Reading a nanobody interface on ribosomal protein bS6, one candidate at a time

Our target is bS6 from Spirochaetales, a protein of the small ribosomal subunit. Our binder is a nanobody, a single antibody domain that usually grips its target with three loops, CDR1, CDR2 and CDR3. Every structure and every outcome described here is computed; nothing has been measured at the bench.

The target chain reads: MRLYELVCAFRVQEGRDAAGIEAVKQILSDAEAVITSEDDMGDREFAYEVKKETRGRYRLFTVQLNQEKLPGIEEALKLHSEVLRFLFVLKEK

The starting nanobody reads: QVQLVESGGGLVQAGGSLRLSCAASGFTVSNRTIYWYRQAPGKEREWVAAILSGSGRTEYADSVKGRFTISRDNAKNTVYLQMNSLKPEDTAVYYCYVIPGRSYWGQGTQVTVSA

Folding the sequences together gives this model.
């Protein structure tokens, strides 16, 4: 198990960010990841339109997960319509 | 519909033990990952322990490893946190929390560890 930061961007309409957050948590849970913290990072504009949106609501998840599960998690996040963007960054020990 | 009720908190001297309970309703505890978090005054809520759905694998924050044990009793639909060798820095409100689906928090139970 390694510690990662996962930054996700969600749709800013009322209720849509909550749906995206729950989807991310379900994807992580299905991969047996452990969420150790979450932080609201605020709204930001995109340089280019992403899934018909020009801005997103960003959230940071700090997660422990097995590195072997990353490709499956990334594929599920990429395919989910409520997840506009995501980025994993390995956190040092 | 989904409810989590924490209990078992209290005042205890350093070196002592407490067992917290998280009684669940509206879902089956073995089908969901259940977490314990805690929040000390003036600090952010921090993760303590987790018990994963299905497998029942447990994970702990480094600060509590070897002292705390998370477990579940499926017949009572309840998750426990056995806290041993308590230190003043363990003083916090302890919350249970469930994923996946809608994320749910309990109301919290106060643990105070005196020197």
């Amino acid at each position: 198990m390694r510690l990662y930061e996962l930054v996700c961007a969600f749709r800013v309409q009322e209720g849509r960010d909550a749906a995206g957050i729950e989807a991310v948590k379900q994807i992580l849970s299905d991969a047996e990841a452990v969420i150790t913290s979450e932080d609201d990072m605020g709204d930001r504009e995109f340089a280019y339109e992403v899934k018909k949106e020009t801005r997103g609501r960003y959230r940071l998840f700090t997660v422990q997960l097995n590195q072997e599960k990353l490709p499956g998690i990334e594929e599920a996040l990429k395919l989910h319509s409520e997840v506009l963007r995501f980025l994993f960054v390995l956190k040092e020990k | 519909q989904v409810q989590l009720v924490e209990s078992g908190g209290g005042l205890v001297q350093a070196g002592g033990s407490l067992r917290l309970s998280c009684a669940a309703s509206g879902f089956t505890v073995s089908n969901r990952t259940i977490y314990w978090y805690r929040q000390a005054p003036g600090k952010e809520r921090e993760w303590v322990a987790a018990i994963l759905s299905g497998s029942g694998r447990t994970e702990y924050a480094d600060s509590v490893k070897g002292r705390f044990t998370i477990s579940r009793d499926n017949a009572k639909n309840t998750v426990y946190l056995q806290m041993n060798s308590l230190k003043p820095e363990d003083t916090a409100v302890y919350y249970c929390y469930v994923i996946p689906g809608r994320s749910y928090w309990g109301q919290g139970t106060q643990v105070t560890v005196s020197a």

Residues are counted straight along each chain, not by an antibody numbering scheme. In the modelled complex, the binder covers two kinds of surface. One is a strand region of the target, where binder Tyr35 in CDR1 lies against Val34 and Ile35 and its side chain hydrogen-bonds to the backbone of Ile35. Framework Tyr37 reaches that same backbone. Framework Trp47 covers Val34, Thr36 and Gln64, while in CDR2 Ala50 touches Val34, Leu52 sits against Glu32, and Glu59 lies over Met1 and Val34. The other surface is a charged helix, met by CDR3: Tyr97 hydrogen-bonds to Lys25, Ile99 lies along Lys25, Pro100 rests on Gln26, and Ser103 hydrogen-bonds to Glu22 and Lys25, with its backbone also bonding to Glu22. One awkward spot is framework Glu44, which sits near target Asp39, a like charge. This is our working design, and each candidate is compared with the working design of its moment.

We open with a candidate carrying Leu52→Lys in CDR2 and Gly101→Tyr in CDR3. It underperforms in silico by a wide margin, so the working design stays. Leu52 had been resting on target Glu32, and Gly101 only grazed Glu22. The mutated complex has no dependable predicted pose, so new contacts can't be read. Lysine's charge might seem welcome near Glu32, but it probably doesn't replace leucine's greasy surface.

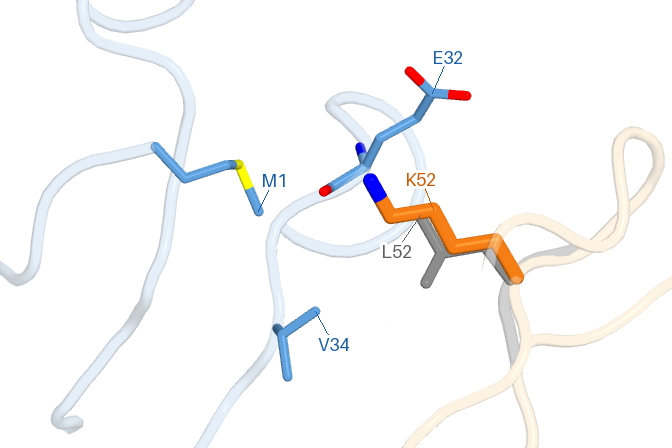
Binder Leu52 (gray) and its replacement Lys (orange), laid onto the earlier pose, near target Met1, Glu32 and Val34 (blue). Dashes in these pictures mark polar contacts in a single prediction; some don't hold up in repeat predictions, and the text doesn't count them.

The next candidate combines Thr33→Ser in CDR1 with Tyr97→Trp in CDR3. It is expected to reduce affinity greatly, and we keep the working design. Thr33 had no steady partner on the target, whereas Tyr97 hydrogen-bonded to Lys25. Tryptophan keeps an aromatic ring but lacks tyrosine's hydroxyl, which may be the cost here. The model doesn't settle on a placement that would let us check.

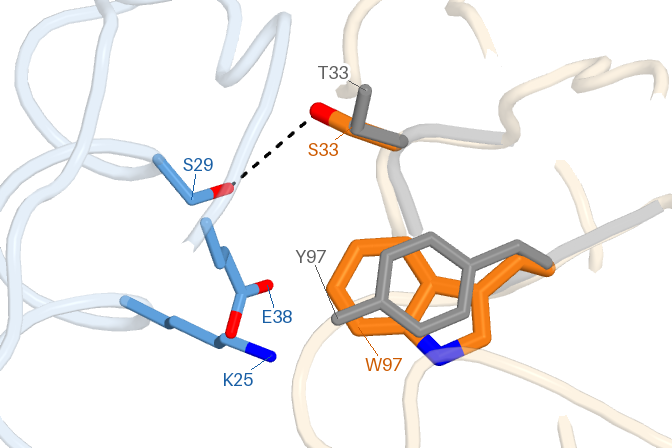
Binder mutations Tyr97→Trp and Thr33→Ser, with target Lys25, Ser29 and Glu38.

Now Leu52→Arg in CDR2 comes together with Ser103→His in CDR3. This candidate also underperforms in silico by a large amount and is set aside. Leucine's contact with Glu32 is at stake again, and so are the hydrogen bonds from Ser103 to Glu22 and Lys25. Arginine is charged and histidine is much bulkier than serine, so both positions probably lose their fit, though the pair can't be separated and the new pose is unreliable.

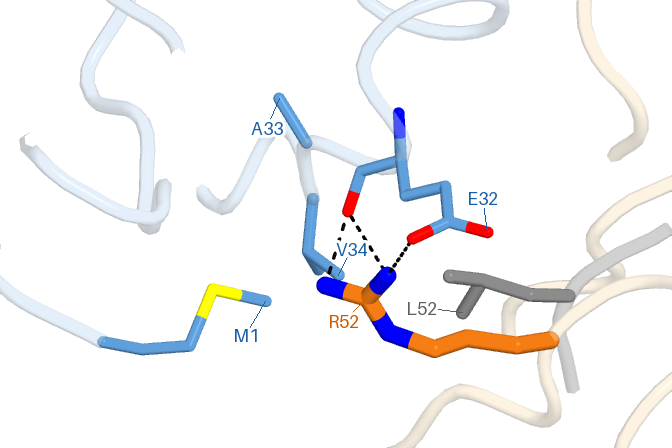
Binder Leu52→Arg beside target Met1, Glu32, Ala33 and Val34.

Another candidate pairs Tyr35→Phe in CDR1 with Tyr97→Leu in CDR3. Its expected affinity falls sharply, and the working design stands. Tyr35 had both lain on Val34 and Ile35 and bonded to the backbone of Ile35; Tyr97 had bonded to Lys25. Phenylalanine and leucine have no hydroxyl, so neither side chain can make the old hydrogen bond. That is a plausible reason for the drop, although no trustworthy pose shows what takes its place.

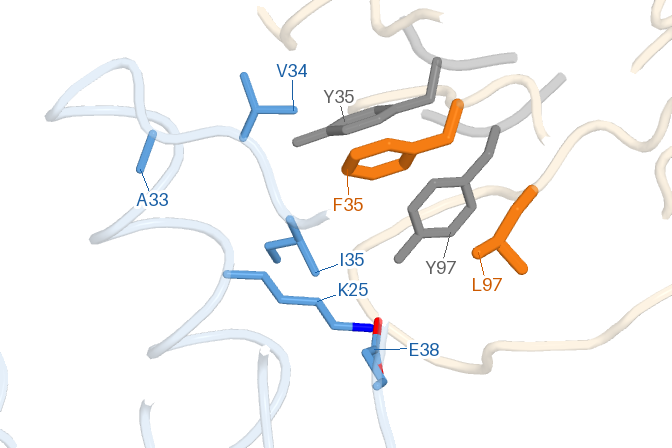
Binder mutations Tyr35→Phe and Tyr97→Leu, near target Lys25, Ala33, Val34, Ile35 and Glu38.

We stay in CDR3 for Gly101→Phe with Ser103→Lys. The candidate is expected to reduce affinity, plainly though not drastically, and goes no further. Gly101 had only skimmed Glu22, while Ser103 had bonded to Glu22 and Lys25. Lysine could attract Glu22, but it also brings a positive charge close to Lys25, which may work against it. The predicted arrangement is too uncertain to say more.

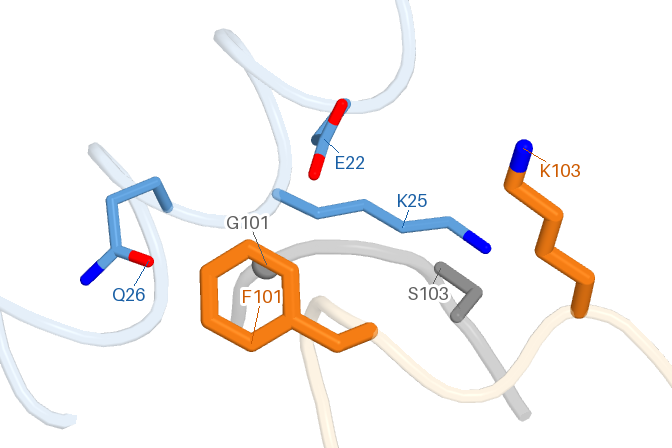
Binder mutations Ser103→Lys and Gly101→Phe, with target Glu22, Lys25 and Gln26.

Two CDR2 mutations come next, Ala50→Phe and Glu59→Arg. In silico the candidate underperforms badly, leaving the working design in place. Ala50 is a small residue against Val34, and Glu59 had covered Met1 and Val34. A likely problem is size: phenylalanine needs far more room than alanine. The charge reversal at 59 may matter too, but without a reliable pose we can't divide the blame.

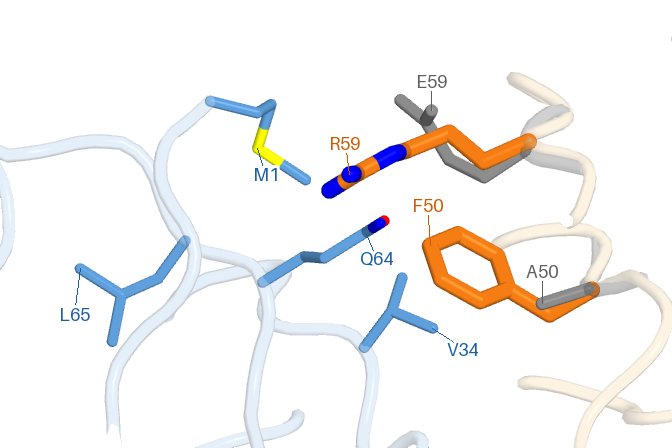
Binder mutations Glu59→Arg and Ala50→Phe, laid onto the earlier pose, near target Met1, Val34, Gln64 and Leu65.

Here the candidate has Tyr35→Arg in CDR1 and Arg57→Trp in CDR2. It is expected to reduce affinity by a large margin, so nothing is carried forward. Tyr35 had contacted Val34 and Ile35 and bonded to the backbone of Ile35, whereas Arg57 made only slight contact with Met1 and Glu32. Arginine puts a charge where an aromatic ring had met greasy residues, a probable mismatch. The new complex has no firm placement.

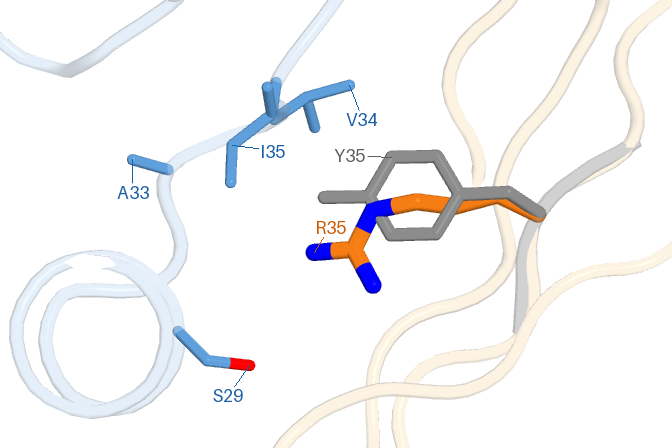
Binder Tyr35→Arg, laid onto the earlier pose, with target Ser29, Ala33, Val34 and Ile35.

Next up, Leu52→Arg is joined by Arg57→Gln, both in CDR2. The candidate underperforms in silico, again heavily, and the working design is unchanged. Leu52 had its contact with Glu32; Arg57 had little more than a brush with Met1 and Glu32. The overall positive charge of the loop is the same as before, so charge count alone doesn't explain the loss. Losing leucine's greasy surface remains a reasonable suspect, without a dependable pose to confirm it.

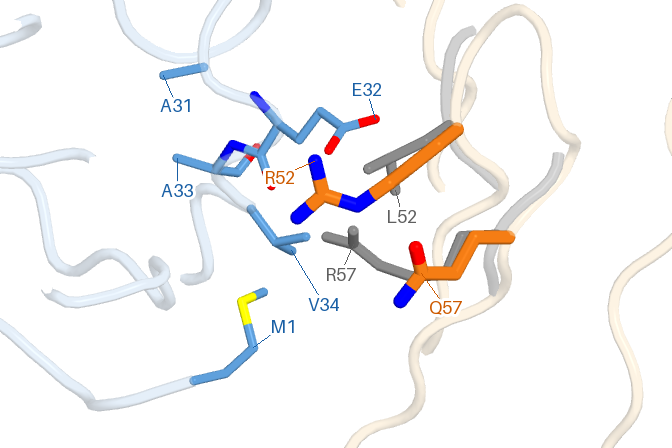
Binder mutations Leu52→Arg and Arg57→Gln, laid onto the earlier pose, near target Met1, Ala31, Glu32, Ala33 and Val34.

This candidate brings Glu59→Tyr in CDR2 and Tyr97→Glu in CDR3. Affinity is expected to drop steeply, and we return to the working design. Glu59 had lain over Met1 and Val34, and Tyr97 had bonded to Lys25. On paper a glutamate facing Lys25 looks attractive, since opposite charges pull together. The contacts don't explain why the candidate does so poorly, and the model offers no confident new arrangement.

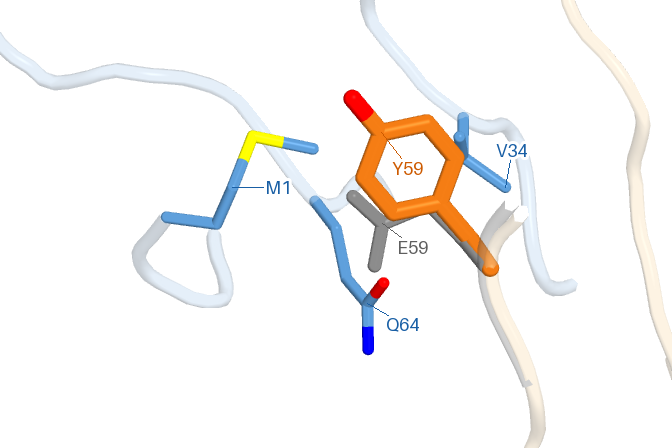
Binder Glu59→Tyr, laid onto the earlier pose, with target Met1, Val34 and Gln64.

Leu52→Arg in CDR2 now meets Tyr97→Gln in CDR3. The result is another large expected reduction in affinity, and the candidate is dropped. The old contacts were Leu52 on Glu32 and Tyr97 bonded to Lys25. Glutamine can hydrogen-bond, but it has no aromatic ring, so polarity alone may not be enough at 97. The arginine could equally be responsible, and the pose is too unsure to decide.

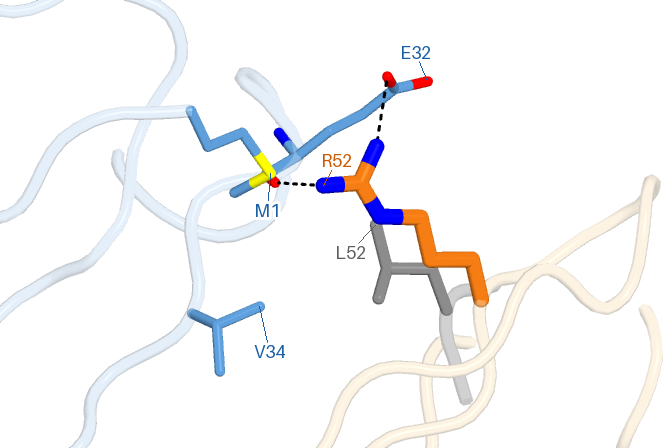
Binder Leu52→Arg near target Met1, Glu32 and Val34.

The following candidate holds Tyr35→Ala in CDR1 and Arg57→Ser in CDR2. It falls far behind the working design in silico, which therefore remains. Alanine removes nearly all of the side chain that had covered Val34 and Ile35 and bonded to the backbone of Ile35. That is the likelier loss, since Arg57 had only light contact with Met1 and Glu32. Still, the two arrive together and the predicted pose isn't secure.

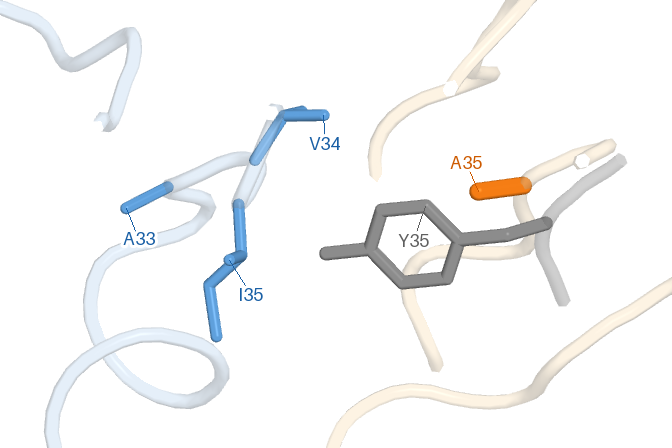
Binder Tyr35→Ala with target Ala33, Val34 and Ile35.

Consider Tyr35→Arg in CDR1 alongside Ile99→Arg in CDR3. The candidate is expected to reduce affinity strongly and is not kept. Tyr35 loses its ring at Val34 and Ile35, and Ile99 had been lying along Lys25. An arginine there would set positive charge against positive charge, a probable penalty. No credible pose emerges to show where either arginine goes.

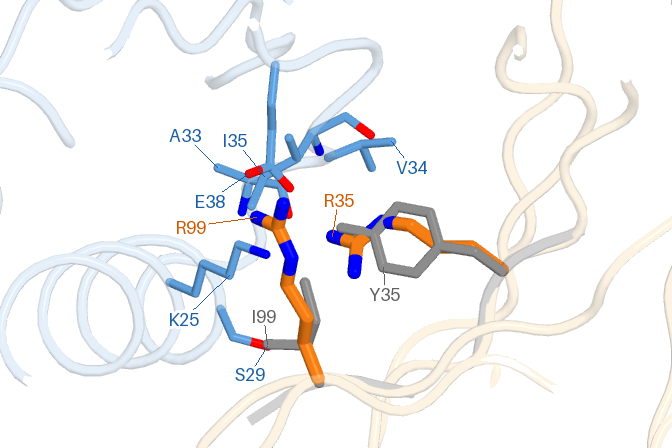
Binder mutations Tyr35→Arg and Ile99→Arg, laid onto the earlier pose, with target Lys25, Ser29, Ala33, Val34, Ile35 and Glu38.

We turn to Thr33→Lys in CDR1 with Ile99→Trp in CDR3. It underperforms in silico by a wide gap, and the working design holds. Thr33 had no steady contact with the target; Ile99 had its place along Lys25. Tryptophan is much larger than isoleucine and may not fit that place, but the added lysine could also be at fault. The model can't place the mutated binder with confidence.

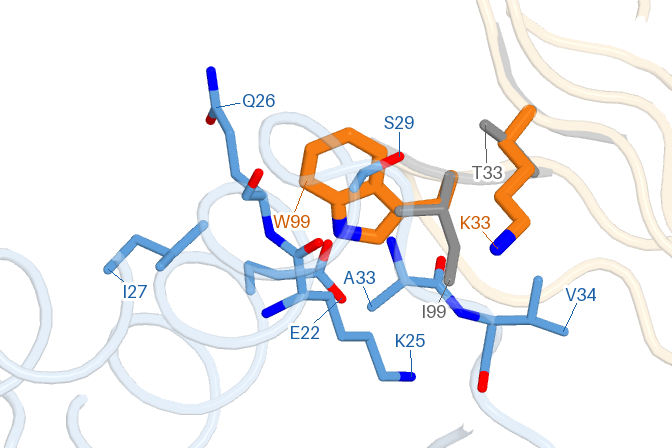
Binder mutations Ile99→Trp and Thr33→Lys, laid onto the earlier pose, near target Glu22, Lys25, Gln26, Ile27, Ser29, Ala33 and Val34.

The candidate now before us carries Ser53→Gly and Glu59→Thr, both in CDR2. It outperforms the working design in silico, by a clear step, and becomes the new working design. Glu59 had covered Met1 and Val34; Thr59 keeps Val34, gives up Met1, and both touches and hydrogen-bonds to Gln64. A small polar side chain plausibly suits that glutamine. Gly53, formerly without a steady partner, just reaches Glu32. Elsewhere Ile99 gains contact with Ser29 and the backbone of Gly101 bonds to Gln26, while Trp47 lets go of Gln64. The two mutations arrive together, so neither can claim the gain alone.

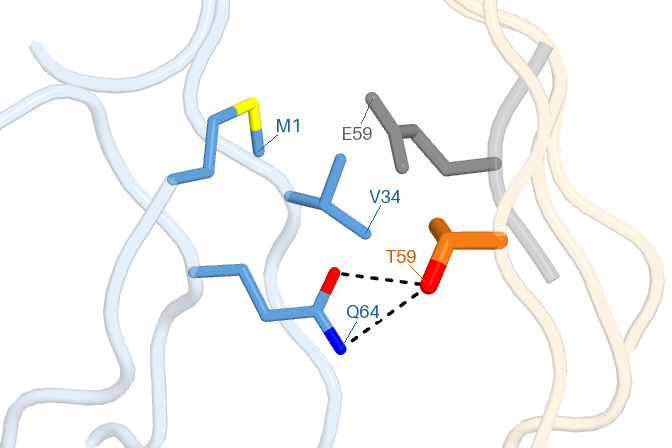
Binder Glu59→Thr with target Met1, Val34 and Gln64.

On this new background, Arg32→Gly and Thr33→Gly both fall in CDR1. The candidate is expected to reduce affinity greatly, and the working design is retained. Arg32 had lightly met Gln26 and Asp30, and Thr33 had just met Val34. Such thin contacts don't fully explain so large a drop. Two neighboring glycines may make the loop too flexible, but the pose is not reliable enough to test that.

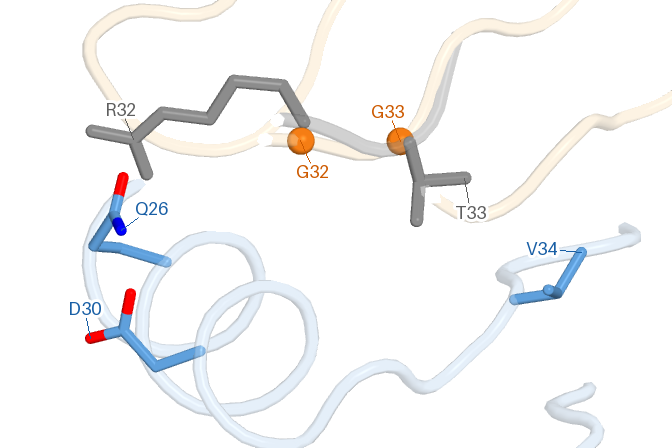
Binder mutations Arg32→Gly and Thr33→Gly, laid onto the earlier pose, near target Gln26, Asp30 and Val34.

Another pair is Arg57→His in CDR2 and Arg102→Glu in CDR3. In silico it trails the working design by a long way and is discarded. Arg57 had faint contact with Met1, and Arg102 had faint contact with Glu22 and Gln26. Glutamate at 102 would bring a negative charge toward Glu22, so repulsion is a fair inference. The new pose is too doubtful to show it.

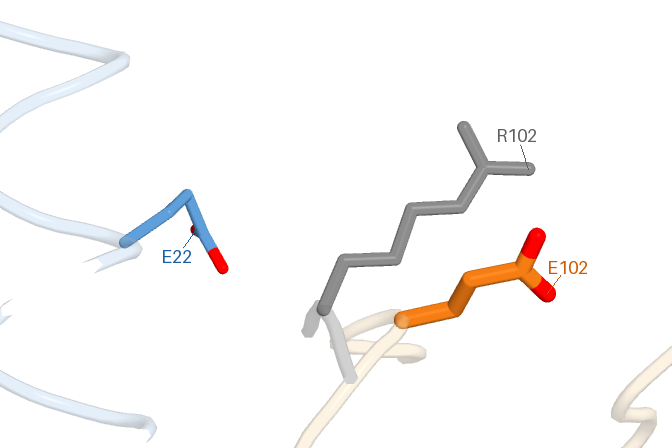
Binder Arg102→Glu, laid onto the earlier pose, with target Glu22.

Arg32→Ser in CDR1 is tried with Ile99→Phe in CDR3. Expected affinity is much reduced, and the working design survives, but this time the new contacts are readable. Ser32 loses the light touch on Gln26 and Asp30. Phe99 stays on Lys25, leaves Ser29, and spreads onto Glu22 and Gln26. Meanwhile Ser103 loses both its side-chain and its backbone hydrogen bonds to Glu22. The bulkier ring may be crowding out those bonds, so more surface contact at 99 doesn't mean a better predicted binder.

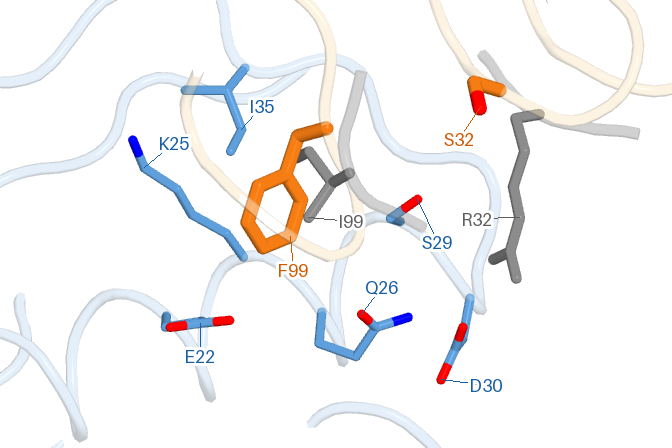
Binder mutations Ile99→Phe and Arg32→Ser, with target Glu22, Lys25, Gln26, Ser29, Asp30 and Ile35.

Ile34→Met in CDR1 comes with Pro100→Val in CDR3. The candidate is expected to enhance affinity, again by a clear step, and takes over as the working design. Met34, like Ile34 before it, has no steady contact with the target, and Val100 grazes Gln26 much as Pro100 did. The visible change is next door, where Ile99 now also rests on Gln26. That may help, but the contacts don't show which mutation is responsible.

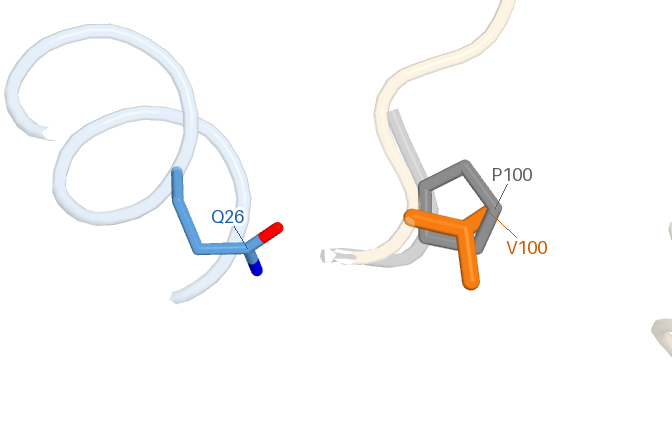
Binder Pro100→Val beside target Gln26.

That candidate is the best design overall, and it is predicted to bind far better than the starting nanobody. The model is moderately confident in its interface.

The best design reads: QVQLVESGGGLVQAGGSLRLSCAASGFTVSNRTMYWYRQAPGKEREWVAAILGGSGRTTYADSVKGRFTISRDNAKNTVYLQMNSLKPEDTAVYYCYVIVGRSYWGQGTQVTVSA

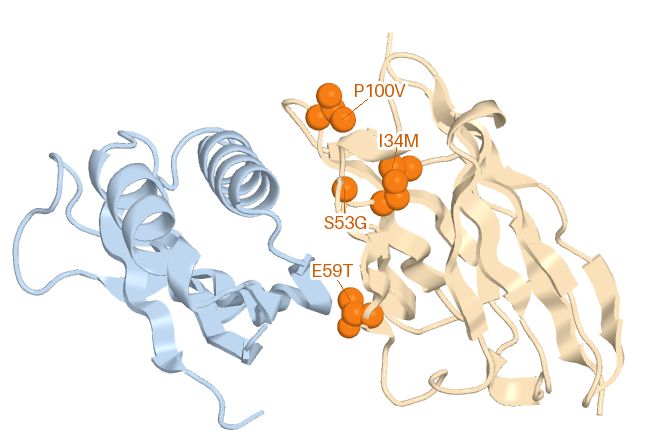
The whole complex, with the target pale blue, the binder pale orange, and the side chains that differ from the start shown as orange spheres.

So what does this target want? On the strand side, the predictions favor keeping Tyr35, whose ring covers Val34 and Ile35 and whose side chain bonds to the backbone of Ile35. Phenylalanine, arginine and alanine all appear in candidates that do much worse. Tyr37 and Trp47 support the same region. Leu52 should stay greasy: it now rests on Met1 and Val34, and every candidate with lysine or arginine there falls far behind. Ala50 appears to need a small side chain, on the evidence of one paired trial. At 59, small, polar threonine is favored for its bond to Gln64, while arginine and tyrosine are found only in losing pairs.

On the helix side, Tyr97 is best left as tyrosine, because tryptophan, leucine, glutamate and glutamine all come with large predicted losses. Ile99 favors a medium-sized greasy side chain that can lie across Lys25, Gln26 and Ser29; avoid positive charge or a bulky ring. Ser103 favors staying small and polar to keep its bonds to Glu22, and Gly101 can use its backbone to reach Gln26.

Some doubt remains, since every candidate carries two mutations. Positions 32, 33, 57 and 102 touch the target lightly at most, yet changes there sit in poor candidates, so caution is sensible even where the cause is unclear. Overall, the predictions favor preserving the aromatic and greasy core, matching small polar groups to polar partners, and making modest changes around them.